# Edits to a minibinder against a bacterial cupin

The binder covers a patch of β-strands and adjoining loops on a bacterial cupin domain-containing protein. The patch offers backbone for strand pairing, along with nonpolar and acidic side chains. Structures and binding outcomes here are all predictions, with no affinity measurements behind them.

Target sequence: MDEDVKIVPKGWGEERWLHNDEMYCGKLLIVLKDKNCSLHYHKLKTETFYIAKGHLRMEMCDLEHAQQEPPQIQEVFDMKEGDCILLTPGMVHRFTGIADETHIMEFSTQHFDEDSYRIVKGS

Starting binder, 65 residues: MVEWEELPPEELSERLEELRDRYVALVNFPGSRVLVPSSYSRREVEEALRERGLGSFAILSRRRR

Predicted structure:
Amino acid sequence: MDEDVKIVPKGWGEERWLHNDEMYCGKLLIVLKDKNCSLHYHKLKTETFYIAKGHLRMEMCDLEHAQQEPPQIQEVFDMKEGDCILLTPGMVHRFTGIADETHIMEFSTQHFDEDSYRIVKGS
Amino acid sequence: MVEWEELPPEELSERLEELRDRYVALVNFPGSRVLVPSSYSRREVEEALRERGLGSFAILSRRRR
Repeated sequence: MDEDVKIVPKGWGEERWLHNDEMYCGKLLIVLKDKNCSLHYHKLKTETFYIAKGHLRMEMCDLEHAQQEPPQIQEVFDMKEGDCILLTPGMVHRFTGIADETHIMEFSTQHFDEDSYRIVKGS
Repeated sequence: MVEWEELPPEELSERLEELRDRYVALVNFPGSRVLVPSSYSRREVEEALRERGLGSFAILSRRRR
């Protein structure tokens, strides 16, 4: 097991992987202002996002709407410090940083790269 | 048994600040918003959604004041 926190750069900020095995996954996501992750979903992962710092905009839809051209977003709402969302498999989502820097704690079941189904690329 | 209120999606946006003492479950897209009193635990809400055969869902919890 690697004893160091893995830092994964992204076009929208970075991920810091704190833990990932068959029991659970923990990550810190750092999102820069006006940057967004991909519009995506998972088939296996159940995950919780907790906003530890900043201000985030969440976009969501089901898979049918996500597969239209262009994708049709069904929900848009803001999340601020202390807000929390549970996402079960199949919930298509994309977050965008509103504050200069937003920190998201992710708690989830095991993460697999091949379990990320990206519909629209992120920043 | 968990009791909840269903709302149309457009009402959720308009009432969001009023809902700080509630969980909001987003179920059966595109349609249902379910408001659950915060006296229920998140686990109770999850179990209730699964018992009703609801597939994918999200549960939003707002910071309380």

At the start, the binder's fourth strand pairs with the target, its Phe57, Ile59 and Ser61 making backbone hydrogen bonds to target Thr88, Leu86 and Cys84, respectively. Every edit is to the binder. Each variant is built on and compared with the best design so far, and its edits are dropped unless described as kept.

## p.Ser61Phe + p.Arg63Tyr

What does p.Ser61Phe + p.Arg63Tyr do to the interaction with the target?

Prediction: It loosens the interaction greatly. In the starting design, binder Ser61 pairs with target Cys84, and binder Arg63, in the following loop, rests against target Gly82. The variant has no reliable placement. Two aromatic rings may crowd this end of the strand, though neither is tested alone.

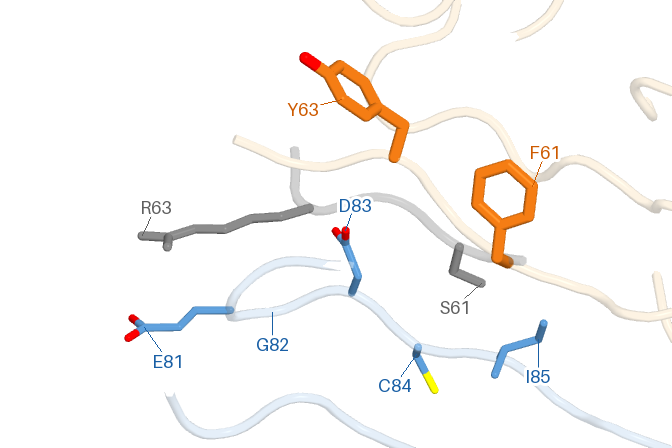
Edits p.Ser61Phe + p.Arg63Tyr overlaid on the earlier pose near target Gly82 and Cys84, with old side chains gray, new ones orange and target residues blue. In every panel, a dashed line is a polar contact in that particular model; the description keeps to bonds found in a majority of the models.

## p.Arg42Glu + p.Ile59Lys

Does p.Arg42Glu + p.Ile59Lys make a better, worse or equivalent binder?

Prediction: A much worse binder. Binder Arg42, on the second helix, and Ile59 both lie against target Leu86; after the edits, the binding geometry is uncertain. Replacing isoleucine with a charged residue plausibly spoils this nonpolar contact, although the charge reversal at 42 may contribute.

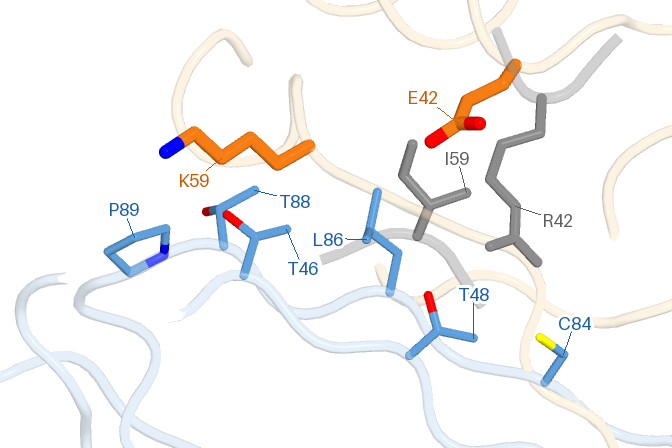
Edits p.Arg42Glu + p.Ile59Lys overlaid on the earlier pose around target Leu86.

## p.Ser56Val + p.Phe57Tyr + p.Leu60Ile + p.Arg62Lys

If the p.Ser56Val + p.Phe57Tyr + p.Leu60Ile + p.Arg62Lys variant were made, would it lose grip on the target?

Prediction: No, its grip would tighten. Binder Val56 gives up serine's hydrogen bond to target Pro89 but still touches Gly90 and Met91. Binder Tyr57 preserves the bonds to target Thr88, while Ile60 stays on target Phe77 and trades Met79 for Ile85. Binder Lys62 retains a hydrogen bond to target Asp78's backbone but lacks arginine's salt bridge to Asp83.

Elsewhere, binder Val27 and Ala58 gain target Met60, while binder Leu26 and Glu46 lose their contacts. Valine and isoleucine favor β-strands and may steady the pairing, but no single edit can be credited. All four are kept in the new best design so far.

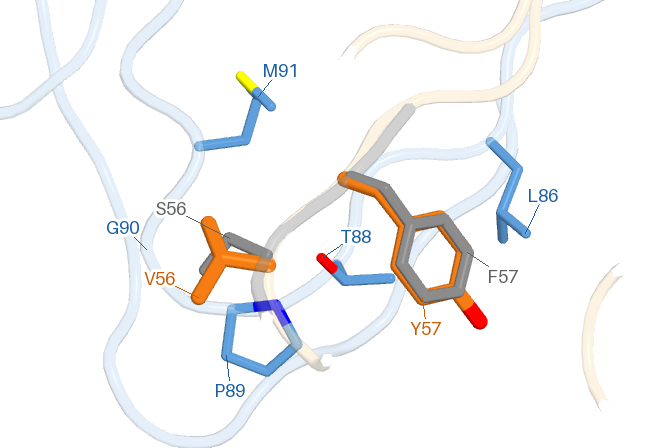
Edits p.Ser56Val + p.Phe57Tyr beside target Thr88, Pro89, Gly90 and Met91.

## p.Pro9Leu + p.Ala58Val

Does p.Pro9Leu + p.Ala58Val render the binder less effective at binding the target?

Prediction: Yes, far less effective. Binder Pro9, in the first helix, only grazes target Glu75, whereas Ala58 sits against target Met60 and Ile85. The variant finds no convincing fit. Valine's extra bulk, so close to the paired backbone, is the likelier cause.

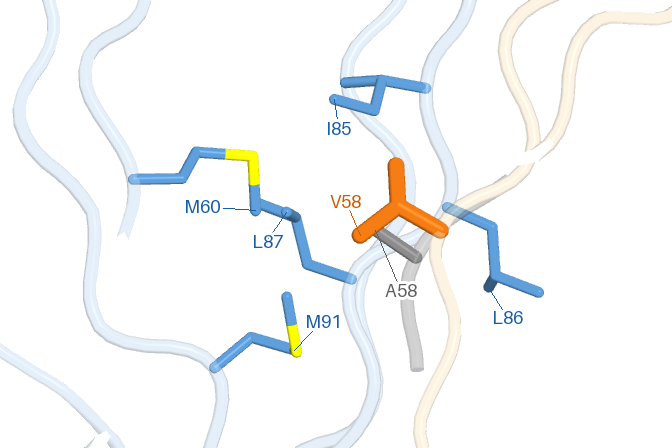
Edit p.Ala58Val near target Met60 and Ile85.

## p.Ser13Arg + p.Ala58Val + p.Ile60Leu + p.Ser61Gly

Does the p.Ser13Arg + p.Ala58Val + p.Ile60Leu + p.Ser61Gly variant bind more tightly than the best design so far?

Prediction: No; binding is much weaker, and the arrangement is unresolved. Before editing, binder Ser13, in the first helix, and Ile60 both touch target Phe77. Leucine at 60 already works in the starting design, so suspicion falls more on added bulk at 13 and 58, or on glycine loosening the strand opposite target Cys84.

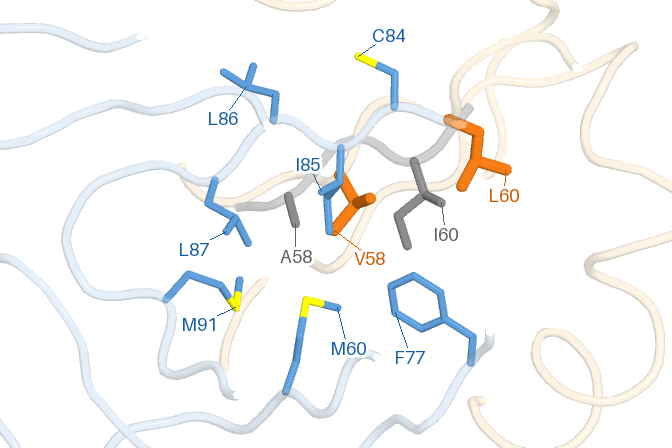
Edits p.Ala58Val + p.Ile60Leu overlaid on the earlier pose near target Met60, Phe77 and Ile85.

## p.Ser13Arg + p.Ala58Val

Is binding up, down or flat after p.Ser13Arg + p.Ala58Val?

Prediction: Sharply down. With binder Ile60 and Ser61 intact, this pair still leaves the complex ill-defined. Both edits enlarge small side chains facing nonpolar target residues, Phe77 for position 13 and Met60 and Ile85 for 58, which suggests crowding.

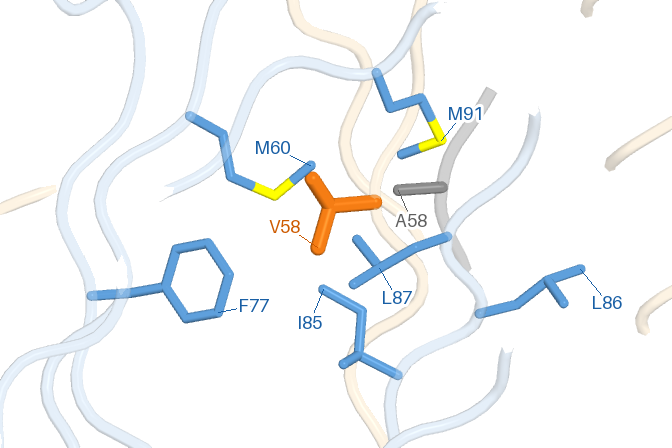
Edit p.Ala58Val among target Met60, Phe77 and Ile85.

## p.Pro9Leu + p.Arg20Lys + p.Tyr57Phe + p.Ala58Val

How does p.Pro9Leu + p.Arg20Lys + p.Tyr57Phe + p.Ala58Val affect the interaction?

Prediction: It loosens it severely, leaving no dependable placement. Binder Arg20 lies in a loop without lasting target contact, and Tyr57 pairs with target Thr88. Conservative edits there fail to rescue p.Pro9Leu + p.Ala58Val, so they reveal little themselves.

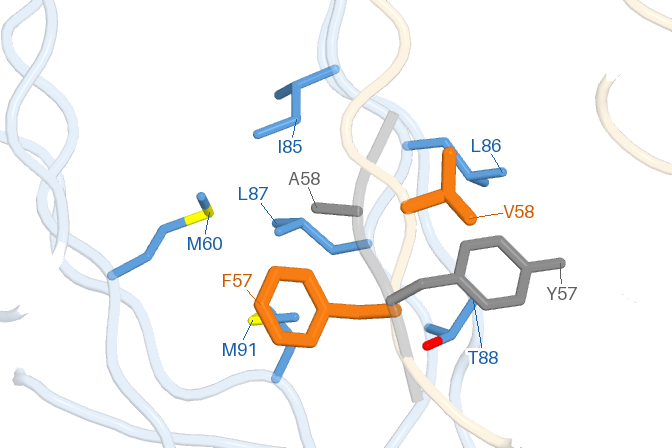
Edits p.Tyr57Phe + p.Ala58Val overlaid on the earlier pose near target Ile85 and Thr88.

## p.Glu17Ser + p.Arg33Ile + p.Tyr57Leu + p.Ile60Phe

Is the p.Glu17Ser + p.Arg33Ile + p.Tyr57Leu + p.Ile60Phe binder better, worse or equivalent?

Prediction: Far worse, with its position on the target in doubt. Binder Glu17, in the first helix, has no regular target partner, but the other edits all alter contacts. Isoleucine cannot replace binder Arg33's salt bridge to target Glu75, leucine removes the ring beside target Thr88, and phenylalanine may overfill the space by target Phe77 and Ile85.

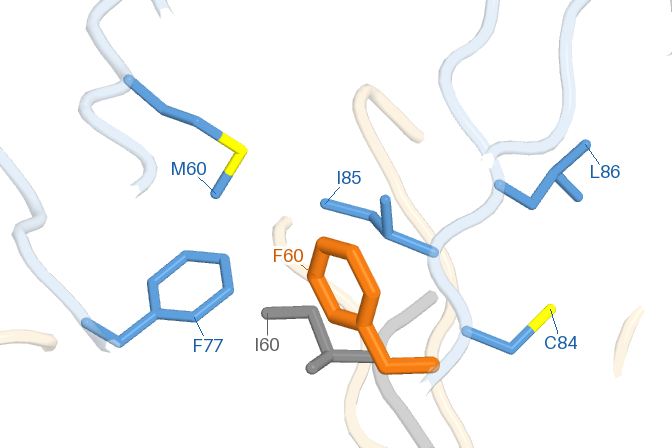
Edit p.Ile60Phe overlaid on the earlier pose near target Phe77 and Ile85.

## p.Ser13Val + p.Glu17Phe + p.Arg33Leu + p.Arg63Leu

Would the p.Ser13Val + p.Glu17Phe + p.Arg33Leu + p.Arg63Leu variant lose grip?

Prediction: Yes, its grip would loosen greatly, and no clear docking emerges. Four polar binder residues become nonpolar. Binder Glu17 and Arg63 contribute little direct contact, so likelier costs are the loss of the charge opposite target Glu75 and a branched side chain pressing on target Phe77.

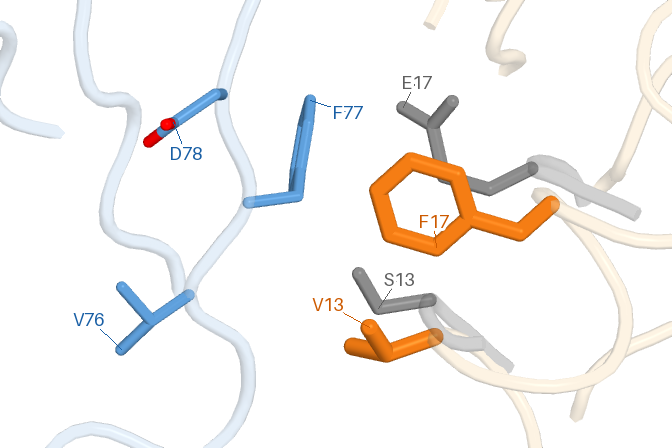
Edits p.Ser13Val + p.Glu17Phe overlaid on the earlier pose near target Val76, Phe77 and Asp78.

## p.Ala58Phe + p.Lys62Arg

Does p.Ala58Phe + p.Lys62Arg make the binder less effective?

Prediction: Yes, much less effective. Binder Phe58 reaches target Phe77 and Met91 as well as Met60 and Ile85, and Arg62 restores the salt bridge to target Asp83. Binder Leu16 gains target Phe77, while Val27 loses target Met60. These mostly added contacts do not explain the decline; the large ring may strain the fit.

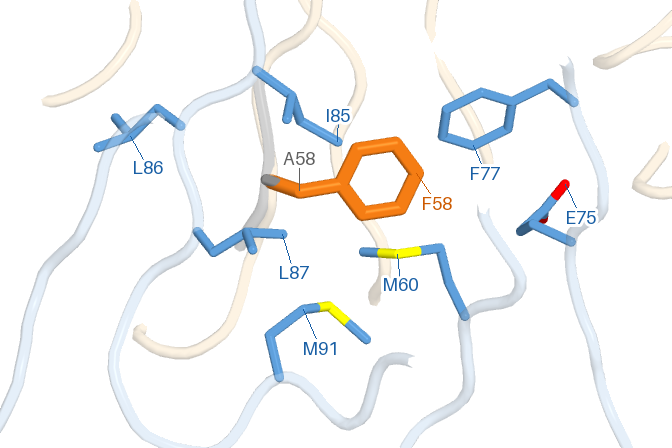
Edit p.Ala58Phe among target Met60, Phe77, Ile85 and Met91.

## p.Glu17Gln + p.Tyr57Phe

Does p.Glu17Gln + p.Tyr57Phe bind more tightly than the best design so far?

Prediction: No; binding is far weaker. Binder Gln17 gains a hydrogen bond to target Asp78's backbone, and Leu16 meets target Phe77. Binder Phe57 keeps its backbone bonds, but its packing moves from target Thr88 to Met91. Binder Val56 loses target Gly90 and Met91, and Val27 loses target Met60. The lost packing may outweigh the gains, although phenylalanine at 57 coexists with those position 56 contacts in the starting design.

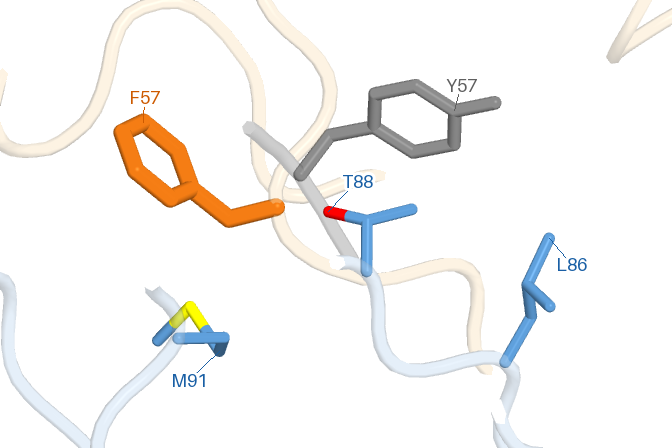
Edit p.Tyr57Phe beside target Leu86, Thr88 and Met91.

## p.Pro9Glu + p.Glu17Trp

Up, down or flat: where does binding go after p.Pro9Glu + p.Glu17Trp?

Prediction: Up. Neither new side chain explains this directly: binder Glu9 sits near the like-charged target Glu75, and Trp17 makes no persistent target contact. However, binder Leu12, Leu16 and Ala25 now close around target Phe77, while Val27 and Ala58 leave target Met60. The edits may reseat the first helix. Both are kept, giving a new best design so far.

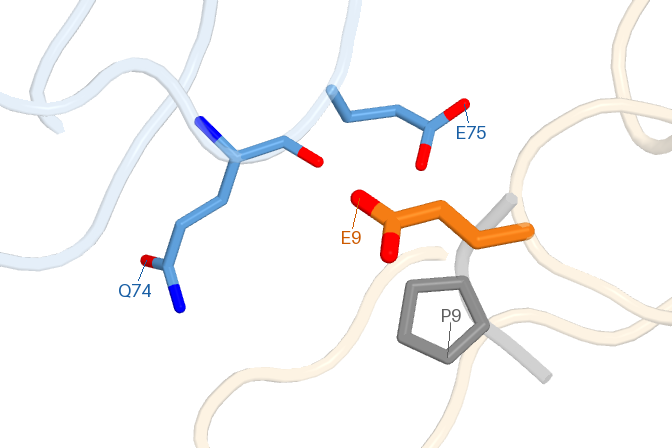
Edit p.Pro9Glu near target Gln74 and Glu75.

## p.Ser13Arg + p.Ala58Val, with Glu9 and Trp17

What does p.Ser13Arg + p.Ala58Val do to the interaction in this background?

Prediction: It loosens it greatly, again without a credible placement. Going in, binder Ser13 still touches target Phe77, and Ala58 touches target Ile85. The altered helix packing apparently makes no room for this larger pair.

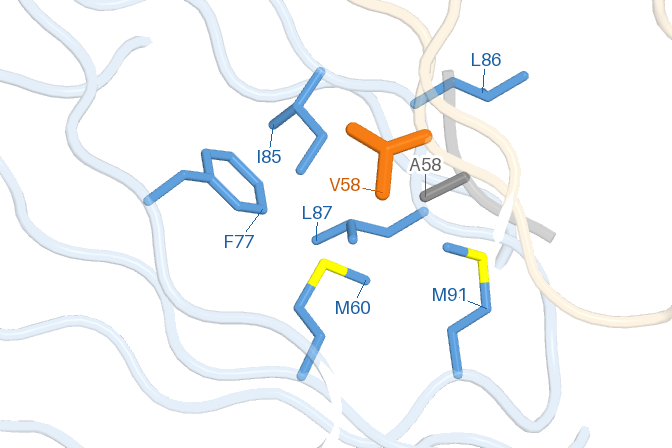
Edit p.Ala58Val near target Phe77, Ile85 and Leu87.

## p.Ser13Arg + p.Leu54Lys

Does p.Ser13Arg + p.Leu54Lys give a better, worse or equivalent binder?

Prediction: A far worse binder. The binder shifts, and its Arg13 leaves target Phe77 to brush Ile73 and Val76. Binder Leu12 and Ala25 also lose target Phe77, and Phe29 loses target Met60. Binder loop position 54 has no stable target contact as either residue, which points to arginine disrupting the cluster even with Ala58 intact.

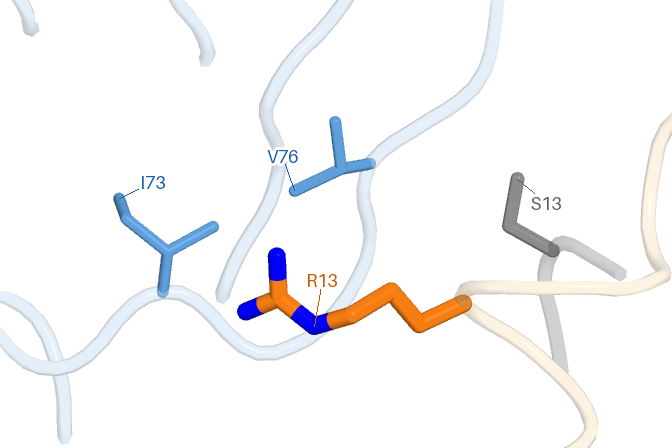
Edit p.Ser13Arg near target Ile73 and Val76, with the old binder overlaid on the new pose.

## p.Val27Asn + p.Phe29Val + p.Arg33His + p.Lys62His

If p.Val27Asn + p.Phe29Val + p.Arg33His + p.Lys62His were made, would the binder lose grip?

Prediction: Yes, its grip would loosen drastically, with no trustworthy geometry. On the binder's second strand, Val27 touches target Glu75 and Phe77, and Phe29 spreads across target Met60, Cys61, Asp62, Gln74, Glu75 and Met91. Asparagine and valine probably cover this surface poorly. Histidines, short and mostly neutral, are also poor substitutes in the salt bridges that binder Arg33 and Lys62 now make with target Glu75 and Asp83.

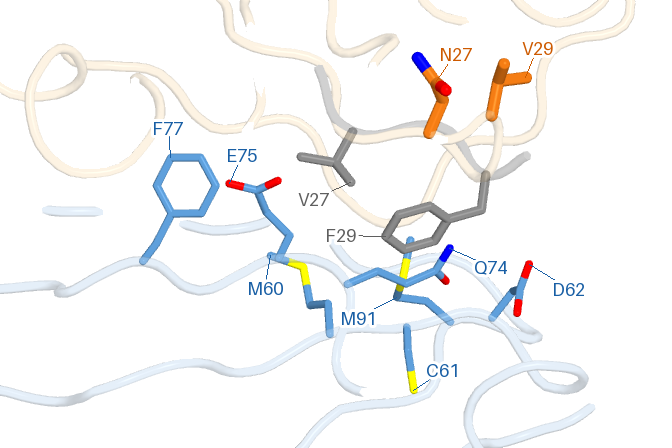
Edits p.Val27Asn + p.Phe29Val overlaid on the earlier pose near target Met60, Glu75, Phe77 and Met91.

## p.Leu12Phe + p.Arg42Tyr + p.Ala58Phe + p.Lys62Phe

Does p.Leu12Phe + p.Arg42Tyr + p.Ala58Phe + p.Lys62Phe leave the binder less effective?

Prediction: Yes, far less effective, and its placement is unclear. Rings replace the binder side chains facing target Phe77, Leu86, Ile85 and Asp83, respectively. Crowding and the lost charge at 62 are both plausible, but cannot be separated.

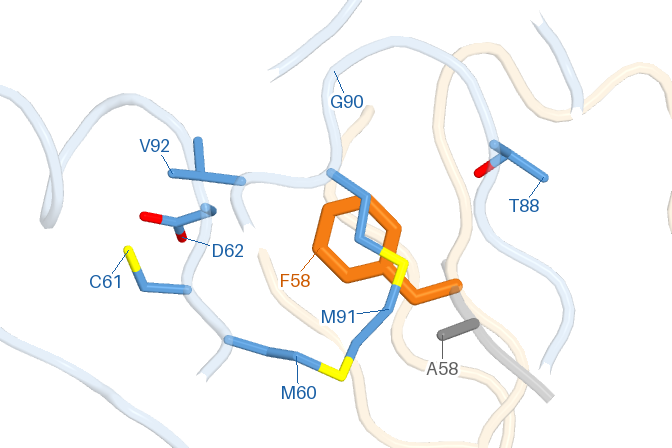
Edit p.Ala58Phe with target Met60, Thr88 and Met91.

## p.Glu9Lys + p.Phe29Tyr + p.Arg33Lys + p.Arg42Leu

Does p.Glu9Lys + p.Phe29Tyr + p.Arg33Lys + p.Arg42Leu bind more tightly than the best design so far?

Prediction: No; binding is much weaker. Binder Lys9 removes the like-charge pairing with target Glu75 but gains no partner, while Lys33 preserves the salt bridge. Binder Tyr29 loses target Met60, and Leu42 loses target Leu86. Binder Trp17 gains target Met79, but Ser13 and Ala25 leave target Phe77, and Lys62 drops its bond to target Asp78. These scattered losses may add up.

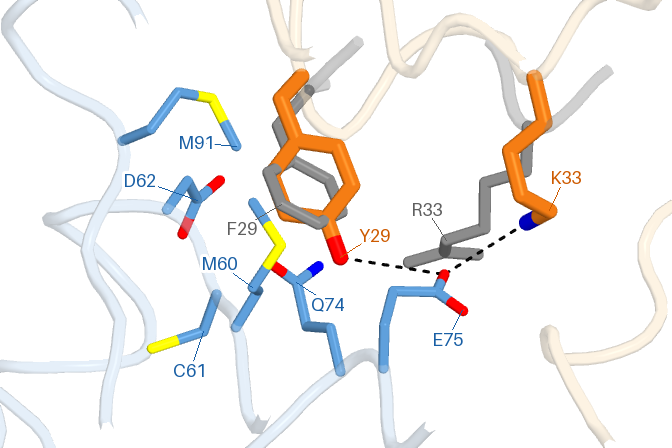
Edits p.Phe29Tyr + p.Arg33Lys near target Met60, Gln74 and Glu75.

## What the predictions favor

The best design overall carries p.Pro9Glu + p.Glu17Trp + p.Ser56Val + p.Phe57Tyr + p.Leu60Ile + p.Arg62Lys. It is predicted to bind far better than the start, with a confidently modelled interface.

Final binder: MVEWEELPEEELSERLWELRDRYVALVNFPGSRVLVPSSYSRREVEEALRERGLGVYAIISKRRR

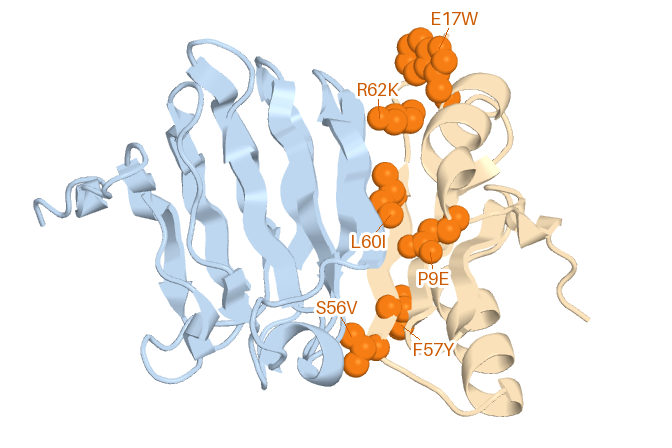
The final complex, with the target pale blue, the binder pale orange and side chains that differ from the start as orange spheres.

Because every variant combines edits, preferences at single positions remain inferences. The predictions favor a binder strand paired with target Cys84, Leu86 and Thr88, carrying valine at 56, tyrosine at 57, isoleucine at 59 and 60, and small residues at 58 and 61. They favor enclosing target Phe77 with binder Leu12, Leu16, Ala25, Val27 and Ile60, alongside a small Ser13. Binder Phe29 supplies broad aromatic coverage, Arg42 lies along target Leu86, and positive side chains at 33 and 62 meet target Glu75 and Asp83.

The edits to avoid, by these predictions, are those that enlarge binder positions 13 or 58, put charge at 59, shrink the ring at 29 or remove the positive charge at 33. Added contacts alone do not guarantee tighter predicted binding; the favored design keeps its strand paired while packing closely around target Phe77.